Researcher: The target is RimM, a ribosome maturation factor from Bacillota.

Its sequence is: MRPDFITVGEIVAPHGYRGALKVLPLTDFPERFLGMKEAMVLLKGRRTTYTVKRARLHGKFVLLELVGVERMEEAEALRGGLVQVPREEVYPLPPGHYYIFDLIGMEVFTEEGAFLGKIEAVLSTRANDVFSVRSPEGKEILIPALKTVVCSVDVPGRKMTVKLPEGLL

The starting minibinder is: MEIFVSVNEDGDIVVDVRDDDGKQVLYIVLKGILPDVRRIRIVSSDDFYRVEFYDKDDELLVRVTNGLQPLQ

Here is the predicted structure of the unmutated complex.
Amino acid sequence: MRPDFITVGEIVAPHGYRGALKVLPLTDFPERFLGMKEAMVLLKGRRTTYTVKRARLHGKFVLLELVGVERMEEAEALRGGLVQVPREEVYPLPPGHYYIFDLIGMEVFTEEGAFLGKIEAVLSTRANDVFSVRSPEGKEILIPALKTVVCSVDVPGRKMTVKLPEGLL
Amino acid sequence: MEIFVSVNEDGDIVVDVRDDDGKQVLYIVLKGILPDVRRIRIVSSDDFYRVEFYDKDDELLVRVTNGLQPLQ
């Protein structure tokens, strides 16, 4: 099931004494925060929308200032909150590139039409990404996310076709 | 979601993710990384999880997630 709201950052600390928030980006595109006009904060099961006063990059963090969060104590109360955006507001990717959340749950087939299972997760490593596919029998199949392996990806149709290397199964 | 990170009898890291109903939505064994792991970061919500393992130089070893990340 595709989520309606996508987590893009985590509030890890107050910054300063006037209510600014230190946000650790959970996106590879932290610049997306610089144009943000509203921020949804999910904390303890409650989602609250704030108007963004200012956002700026600061090392590996984003410093986020929200209307109505004006004191350090108010910022501290938001520690652990997840900054979210509606799905349609995620940073766009060029053709042939995909967000992991769009791939979760896809049915994976071989070029010959054999069903391998559904994608449960993507493992990101230094070399390449790997799809963790769960077969109907419950077996885990690890499929390299390489152009030589992945033949097609149909996000609306929820289907991926792969060419298995010899010996992978 | 609840996330359980443990070490099995073989010395491999196990990531076990369960939804709010207790149904397992991920069970994966990460072989051979434990000796290099120095820091683990976990972030989750009702339908999102991200588990990251870092080495002594704060370099990513493995990230396991169902969320926002473009493929390489």
């Amino acid at each position: 099931m595709r989520p309606d709201f996508i987590t893009v950052g985590e509030i890890v600390a107050p910054h300063g004494y006037r209510g600014a928030l230190k946000v650790l980006p959970l996106t590879d595109f932290p610049e997306r925060f610089l144009g943000m006009k509203e921020a949804m904060v999910l904390l303890k099961g409650r989602r609250t929308t704030y108007t963004v006063k200012r956002a700026r990059l600061h090392g590996k963090f984003v410093l986020l200032e929200l209307v109505g969060v004006e004191r350090m104590e108010e910022a501290e109360a938001l520690r652990g909150g997840l900054v979210q955006v509606p799905r349609e507001e995620v940073y766009p990717l060029p053709p042939g590139h995909y967000y992991i959340f769009d791939l979760i749950g896809m049915e994976v087939f071989t070029e010959e039409g054999a069903f391998l299972g559904k994608i449960e997760a993507v493992l990101s490593t230094r070399a390449n990404d790997v799809f963790s596919v769960r077969s109907p029998e419950g077996k885990e199949i690890l499929i390299p996310a390489l152009k030589t392996v992945v033949c097609s990806v149909d996000v609306p149709g929820r289907k991926m076709t792969v060419k298995l290397p010899e010996g992978l199964l | 979601m609840e996330i359980f990170v443990s070490v099995n009898e073989d010395g491999d890291i196990v990531v076990d993710v369960r939804d709010d109903d207790g149904k397992q939505v991920l069970y994966i064994v990460l072989k051979g990384i434990l000796p290099d792991v120095r820091r683990i970061r976990i972030v989750s919500s009702d339908d999102f999880y991200r588990v990251e393992f870092y080495d002594k130089d704060d370099e990513l070893l493995v990230r396991v997630t169902n969320g926002l990340q473009p493929l390489q």

What is the site like?

Modeller: It spans strands, loops and a short helical stretch of RimM, mixing hydrophobic residues such as Leu26, Ile100 and Leu123 with charged ones such as Glu10, Arg126 and Asp129. The binder meets it with several strands and its C-terminal tail. All structures and binding outcomes here are computed, not measured. Each trial makes a substitution in the parent sequence, meaning the best binder so far.

Researcher: Would Arg63Leu disrupt binding to the target?

Modeller: No, it is predicted to enhance binding greatly. On the binder's sixth strand, Arg63 makes a backbone hydrogen bond with target Ser124. Leucine keeps that bond and also packs against Ser124, perhaps shielding the bond from water. Although binder Arg41 and Arg50 each give up a contact, this becomes the parent sequence.

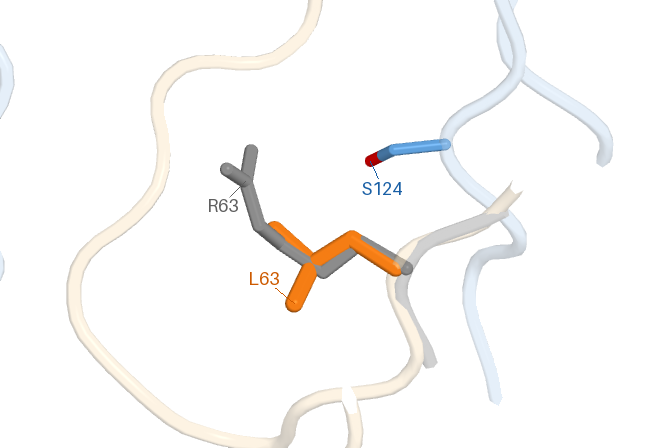
Arg63Leu beside target Ser124, with the old side chain gray, the new one orange and the target's residues blue. In every panel, a dashed line is a polar contact in that particular model; only those that persist from model to model count as bonds in the text.

Researcher: Is Leu60Ala an upgrade?

Modeller: No, a large predicted downgrade. Binder Leu60, in a loop, hydrogen bonds through its backbone to target Arg126, while the alanine variant cannot be placed reliably. Alanine could make the same bond, so that contact doesn't explain the loss. Leucine stays.

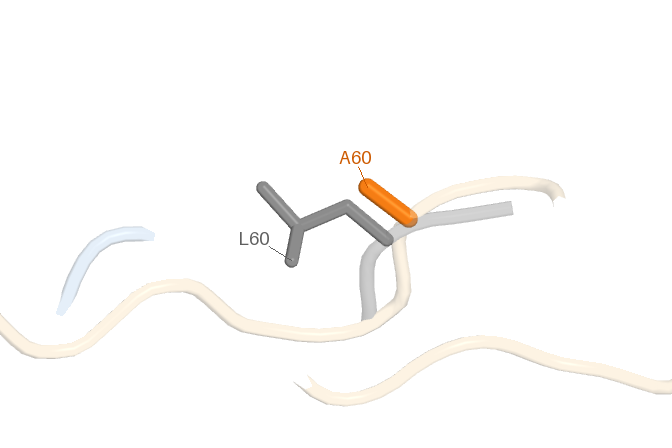
Leu60Ala, with no target residue near enough to draw.

Researcher: True or false: Leu68Asp would boost the binder's affinity.

Modeller: True, predicted affinity goes up sharply. In the binder's tail, Leu68 lies against target Ile6, Val8, Thr27, Val90, Tyr99 and Phe101. Aspartate touches only Ile6 and Thr27, but adds a hydrogen bond to Thr27. A well-placed polar group may be worth more here than broad hydrophobic contact. Asp68 joins Leu63 in the parent sequence.

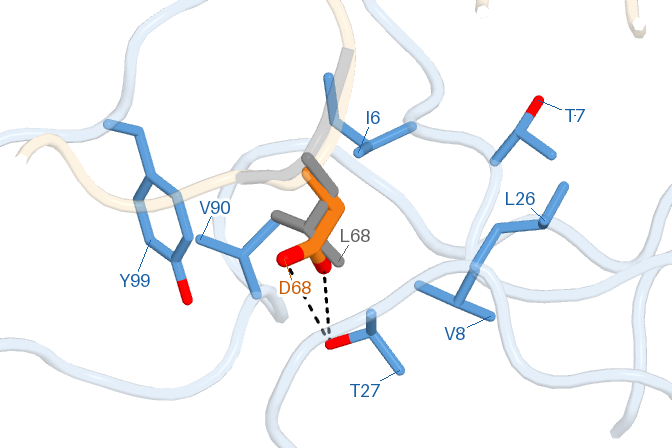
Leu68Asp among target Ile6, Val8, Thr27, Val90 and Tyr99.

Researcher: Does binding get worse or better with Gln69Phe?

Modeller: Much worse, the prediction says. Binder Gln69 pairs its backbone with target Ile100 and rests against that residue. With phenylalanine, no dependable complex emerges, possibly because the rigid ring hinders the tail's close approach. Glutamine is kept.

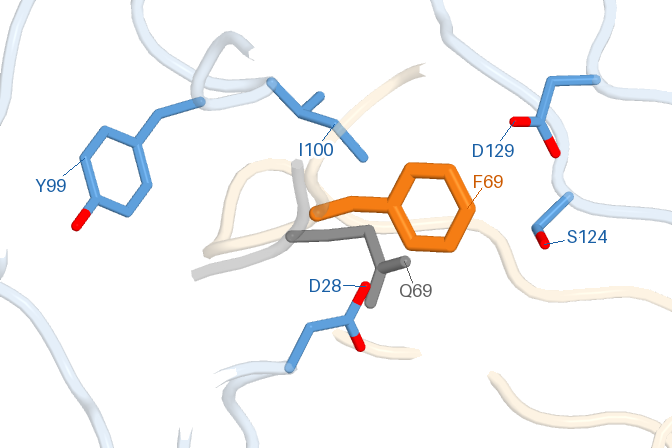
Gln69Phe near target Asp28, Tyr99, Ile100, Ser124 and Asp129.

Researcher: Would Arg50Phe disrupt binding?

Modeller: Yes, modelled binding is badly disrupted, so Arg50 stays. Either side chain reaches target Leu26 from the binder's fifth strand. Elsewhere, the tail gains contacts with target Phe101 and Leu26, while binder Phe48 leaves target Leu82 and binder Pro70 leaves target Tyr99. Arginine's flexibility or charge may support a better overall fit.

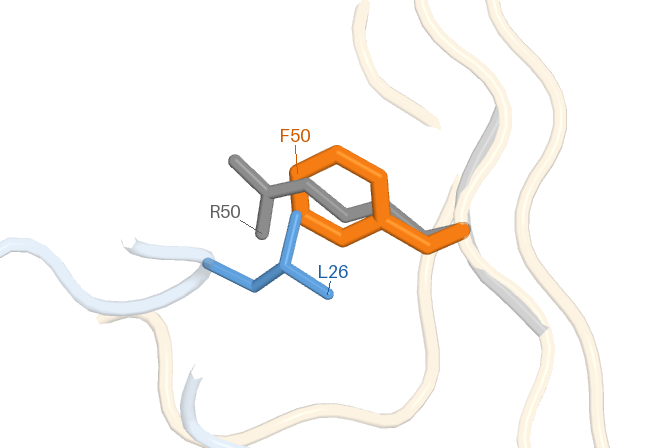
Arg50Phe beside target Leu26.

Researcher: Is Arg50Pro an upgrade?

Modeller: No, a steep computed downgrade, and it is dropped. Where arginine lies against target Leu26, proline yields no trustworthy bound structure. Like phenylalanine, it removes a long, charged side chain, and it also lacks the backbone NH used in strand pairing, which could distort the sheet.

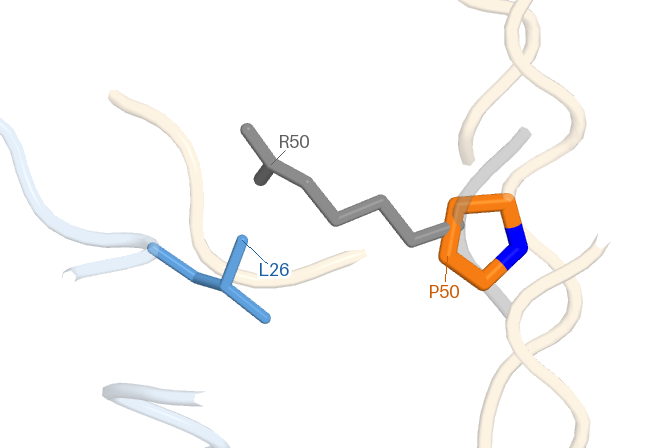
Arg50Pro beside target Leu26.

Researcher: True or false: Leu30Glu would raise affinity.

Modeller: False; predicted affinity goes down. On the binder's third strand, both residues touch target Leu123, but a carboxylate is probably a poorer neighbour for that nonpolar side chain. Binder Val64 also loses touch with target Leu123, and binder Phe48 with target Leu82. Leu30 remains.

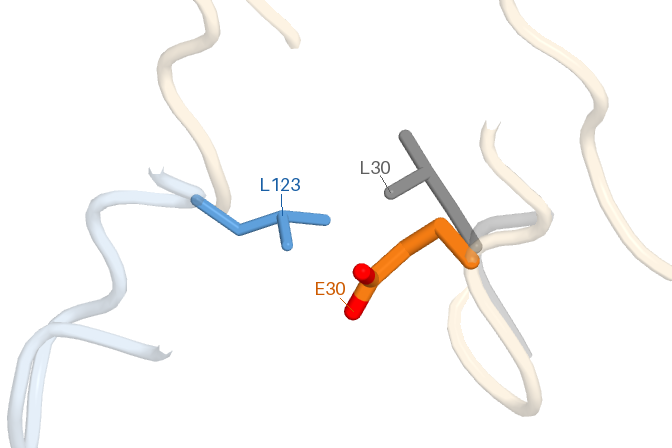
Leu30Glu beside target Leu123.

Researcher: Is binding worse or better with Ser44Ala?

Modeller: Better, by prediction. Position 44, on the binder's fourth strand, only grazes target Leu82 with either residue. Elsewhere, binder Tyr27 gains a backbone hydrogen bond to target Glu120, while binder Val64 parts from target Leu123. The benefit may be indirect, since the local contacts don't explain it. Ala44 enters the parent sequence.

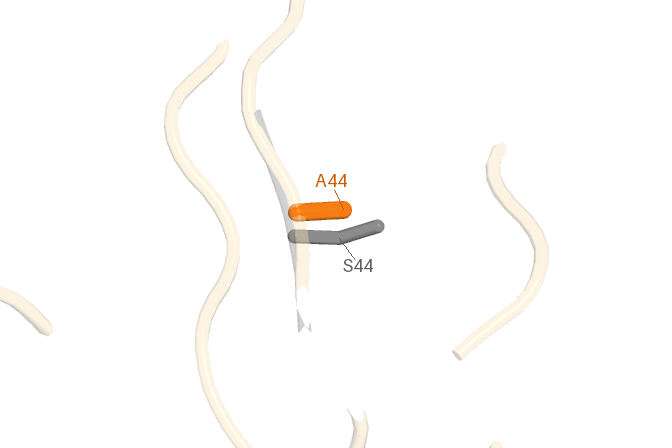
Ser44Ala, with no target residue close enough to show.

Researcher: Would Leu26Val disrupt binding?

Modeller: No, modelled binding looks undisturbed. The binder's own Leu26, on its third strand, leans on target Glu120, whereas valine meets neighbouring Ala121. That seems an even trade, and the parent sequence keeps leucine.

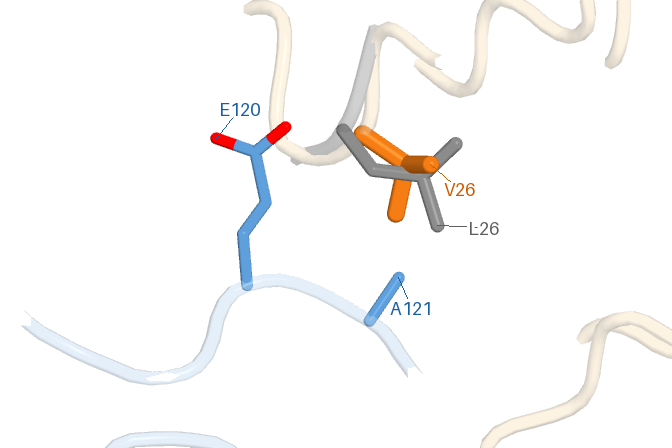
Binder substitution Leu26Val beside target Glu120 and Ala121.

Researcher: Is Gln72Tyr an upgrade?

Modeller: No, a major predicted downgrade. Gln72, the binder's terminal residue, sits against target Asp129 and hydrogen bonds to it through the backbone. Tyrosine moves to target His97 instead. Binder Asp68 also loses its packing against target Thr27, and binder Tyr27 its bond to target Glu120, suggesting that redirecting the tip unsettles the wider interface. Gln72 stays.

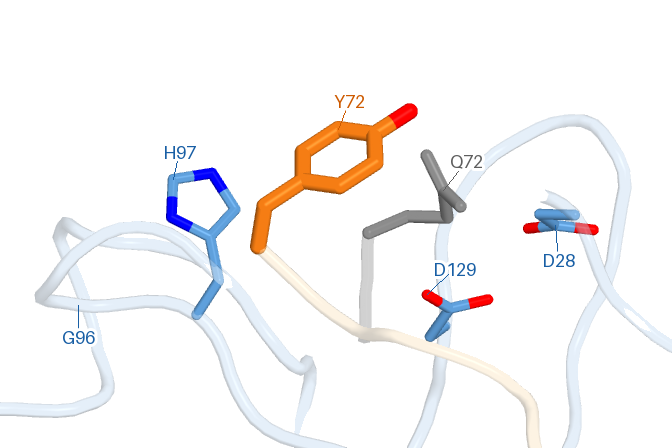
Gln72Tyr near target Asp28, Gly96, His97 and Asp129.

Researcher: True or false: Asp68Trp would boost affinity.

Modeller: False; computed affinity falls a long way. In the current parent sequence, Asp68 touches target Val8 and Thr27 and hydrogen bonds to Thr27. Tryptophan leaves the binder without a credible placement. Its large ring probably cannot reproduce that compact polar contact, and aspartate is retained.

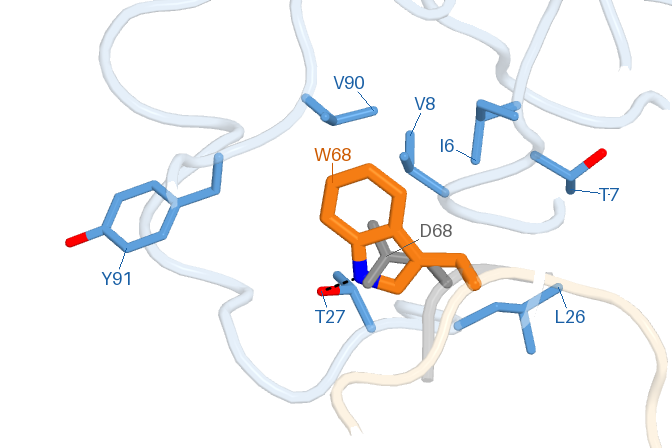
Asp68Trp among target Ile6, Val8, Thr27, Val90 and Tyr91.

Researcher: Does Leu71Phe make binding worse or better?

Modeller: Far worse is the expectation. In the tail, binder Leu71 pairs its backbone with target Tyr98 and nestles among target Leu103, Asp129, Phe131 and Ala145. The phenylalanine variant has no reliable bound arrangement. Both residues are hydrophobic, so the likely issue is size or shape. Leucine stays.

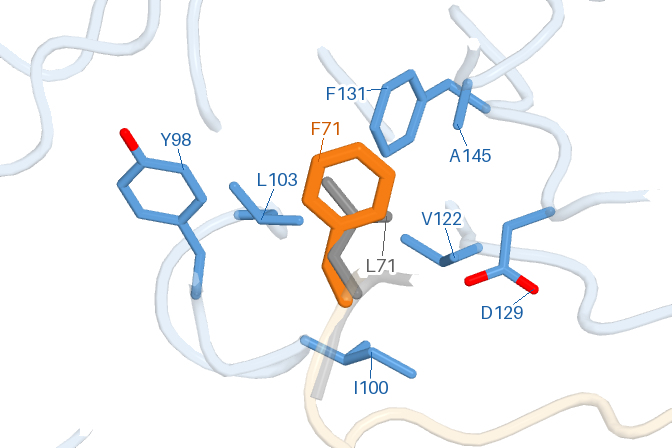
Leu71Phe among target Tyr98, Leu103, Asp129, Phe131 and Ala145.

Researcher: Would Gln72Leu disrupt binding?

Modeller: Yes, predicted binding is severely disrupted. Leucine gives up target Asp129 for a backbone hydrogen bond to target His97 and packing against Tyr98, Ala145, Leu146 and Val150. As with tyrosine, binder Tyr27 loses its bond to target Glu120, and binder Phe48 leaves target Leu82. The new hydrophobic contacts apparently fail to repay these losses, so glutamine remains.

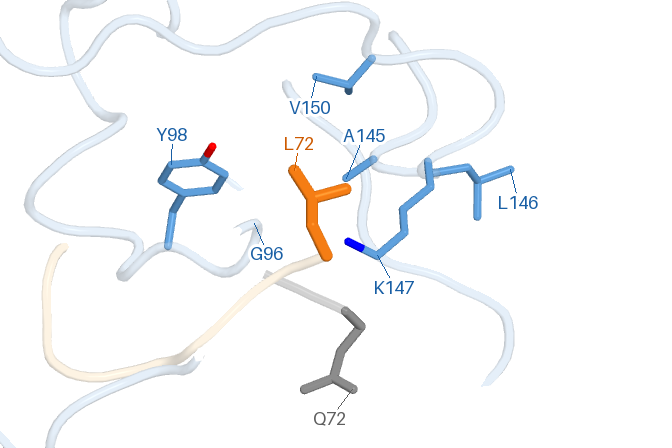
Gln72Leu, with the old binder laid onto the new pose, near target Tyr98, Ala145, Leu146 and Val150.

Researcher: Is Asp68Ser an upgrade?

Modeller: No, a large modelled downgrade, and it is not kept. Serine swaps aspartate's hydrogen bond to target Thr27 for bonds to the backbone of target Thr7 and Leu26, and touches target Tyr99 and Phe101. Among other shifts, binder Pro70 leaves target Leu93. Being small and polar seems insufficient; aspartate's charge or its reach to Thr27 may be what matters.

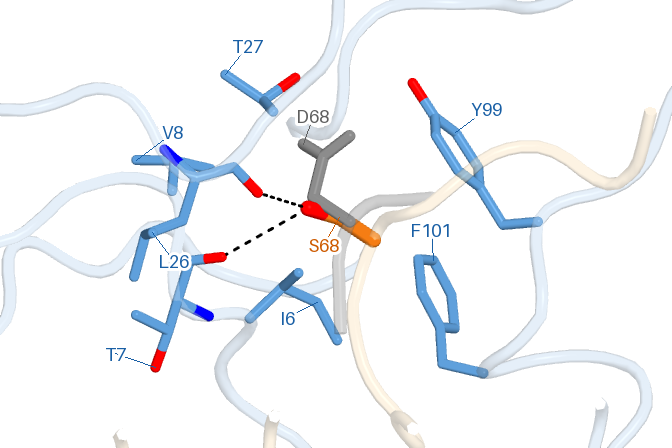
Asp68Ser among target Thr7, Leu26, Thr27, Tyr99 and Phe101.

Researcher: True or false: Asp68Phe would increase affinity.

Modeller: False; predicted affinity drops steeply, and no convincing complex forms. Phenylalanine's side chain cannot replace aspartate's hydrogen bond to target Thr27. Together with leucine, tryptophan and serine, it suggests a preference for that specific polar interaction. Asp68 stays.

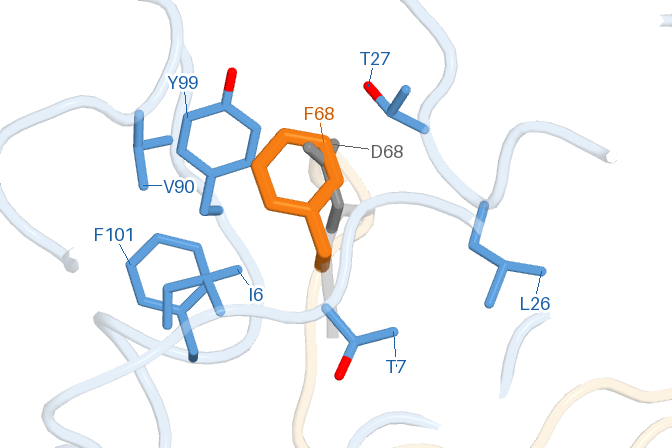
Asp68Phe among target Ile6, Thr27, Val90, Tyr99 and Phe101.

Researcher: Which design is best overall?

Modeller: Arg63Leu+Leu68Asp+Ser44Ala, which is predicted to bind far better than the start and has a confidently modelled interface.

Its sequence is: MEIFVSVNEDGDIVVDVRDDDGKQVLYIVLKGILPDVRRIRIVASDDFYRVEFYDKDDELLVLVTNGDQPLQ

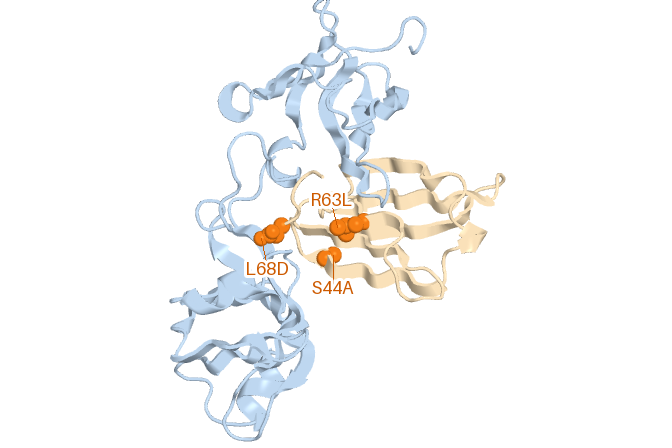
The whole final complex, target pale blue and binder pale orange, with the side chains from Arg63Leu+Leu68Asp+Ser44Ala as orange spheres.

Researcher: What does this target want from a binder?

Modeller: The predictions favor a closely fitted tail. That means aspartate at binder position 68 bonding to target Thr27, glutamine at 69 along target Ile100, leucine at 71 beside target Leu103 and Phe131, and glutamine at 72 against target Asp129.

On the binder's strands, they favor leucine at 63 over target Ser124, a nonpolar side chain at 30 against target Leu123, arginine at 50 and alanine at 44, while 26 accepts leucine or valine. In the loop at 60, leucine is preferred to alanine. Binder Phe48 and Pro70 add packing, and salt bridges join binder Arg41 to target Glu10 and binder Asp55 and Glu59 to target Arg126, though no trial tests those positions.

The predictions argue against aromatic rings at binder positions 50, 68, 69, 71 and 72, proline at 50, glutamate at 30, serine or leucine at 68, and leucine at 72. Extra contacts alone do not improve predicted binding, particularly when they displace the tail's hydrogen bonds to target Thr27 or Asp129.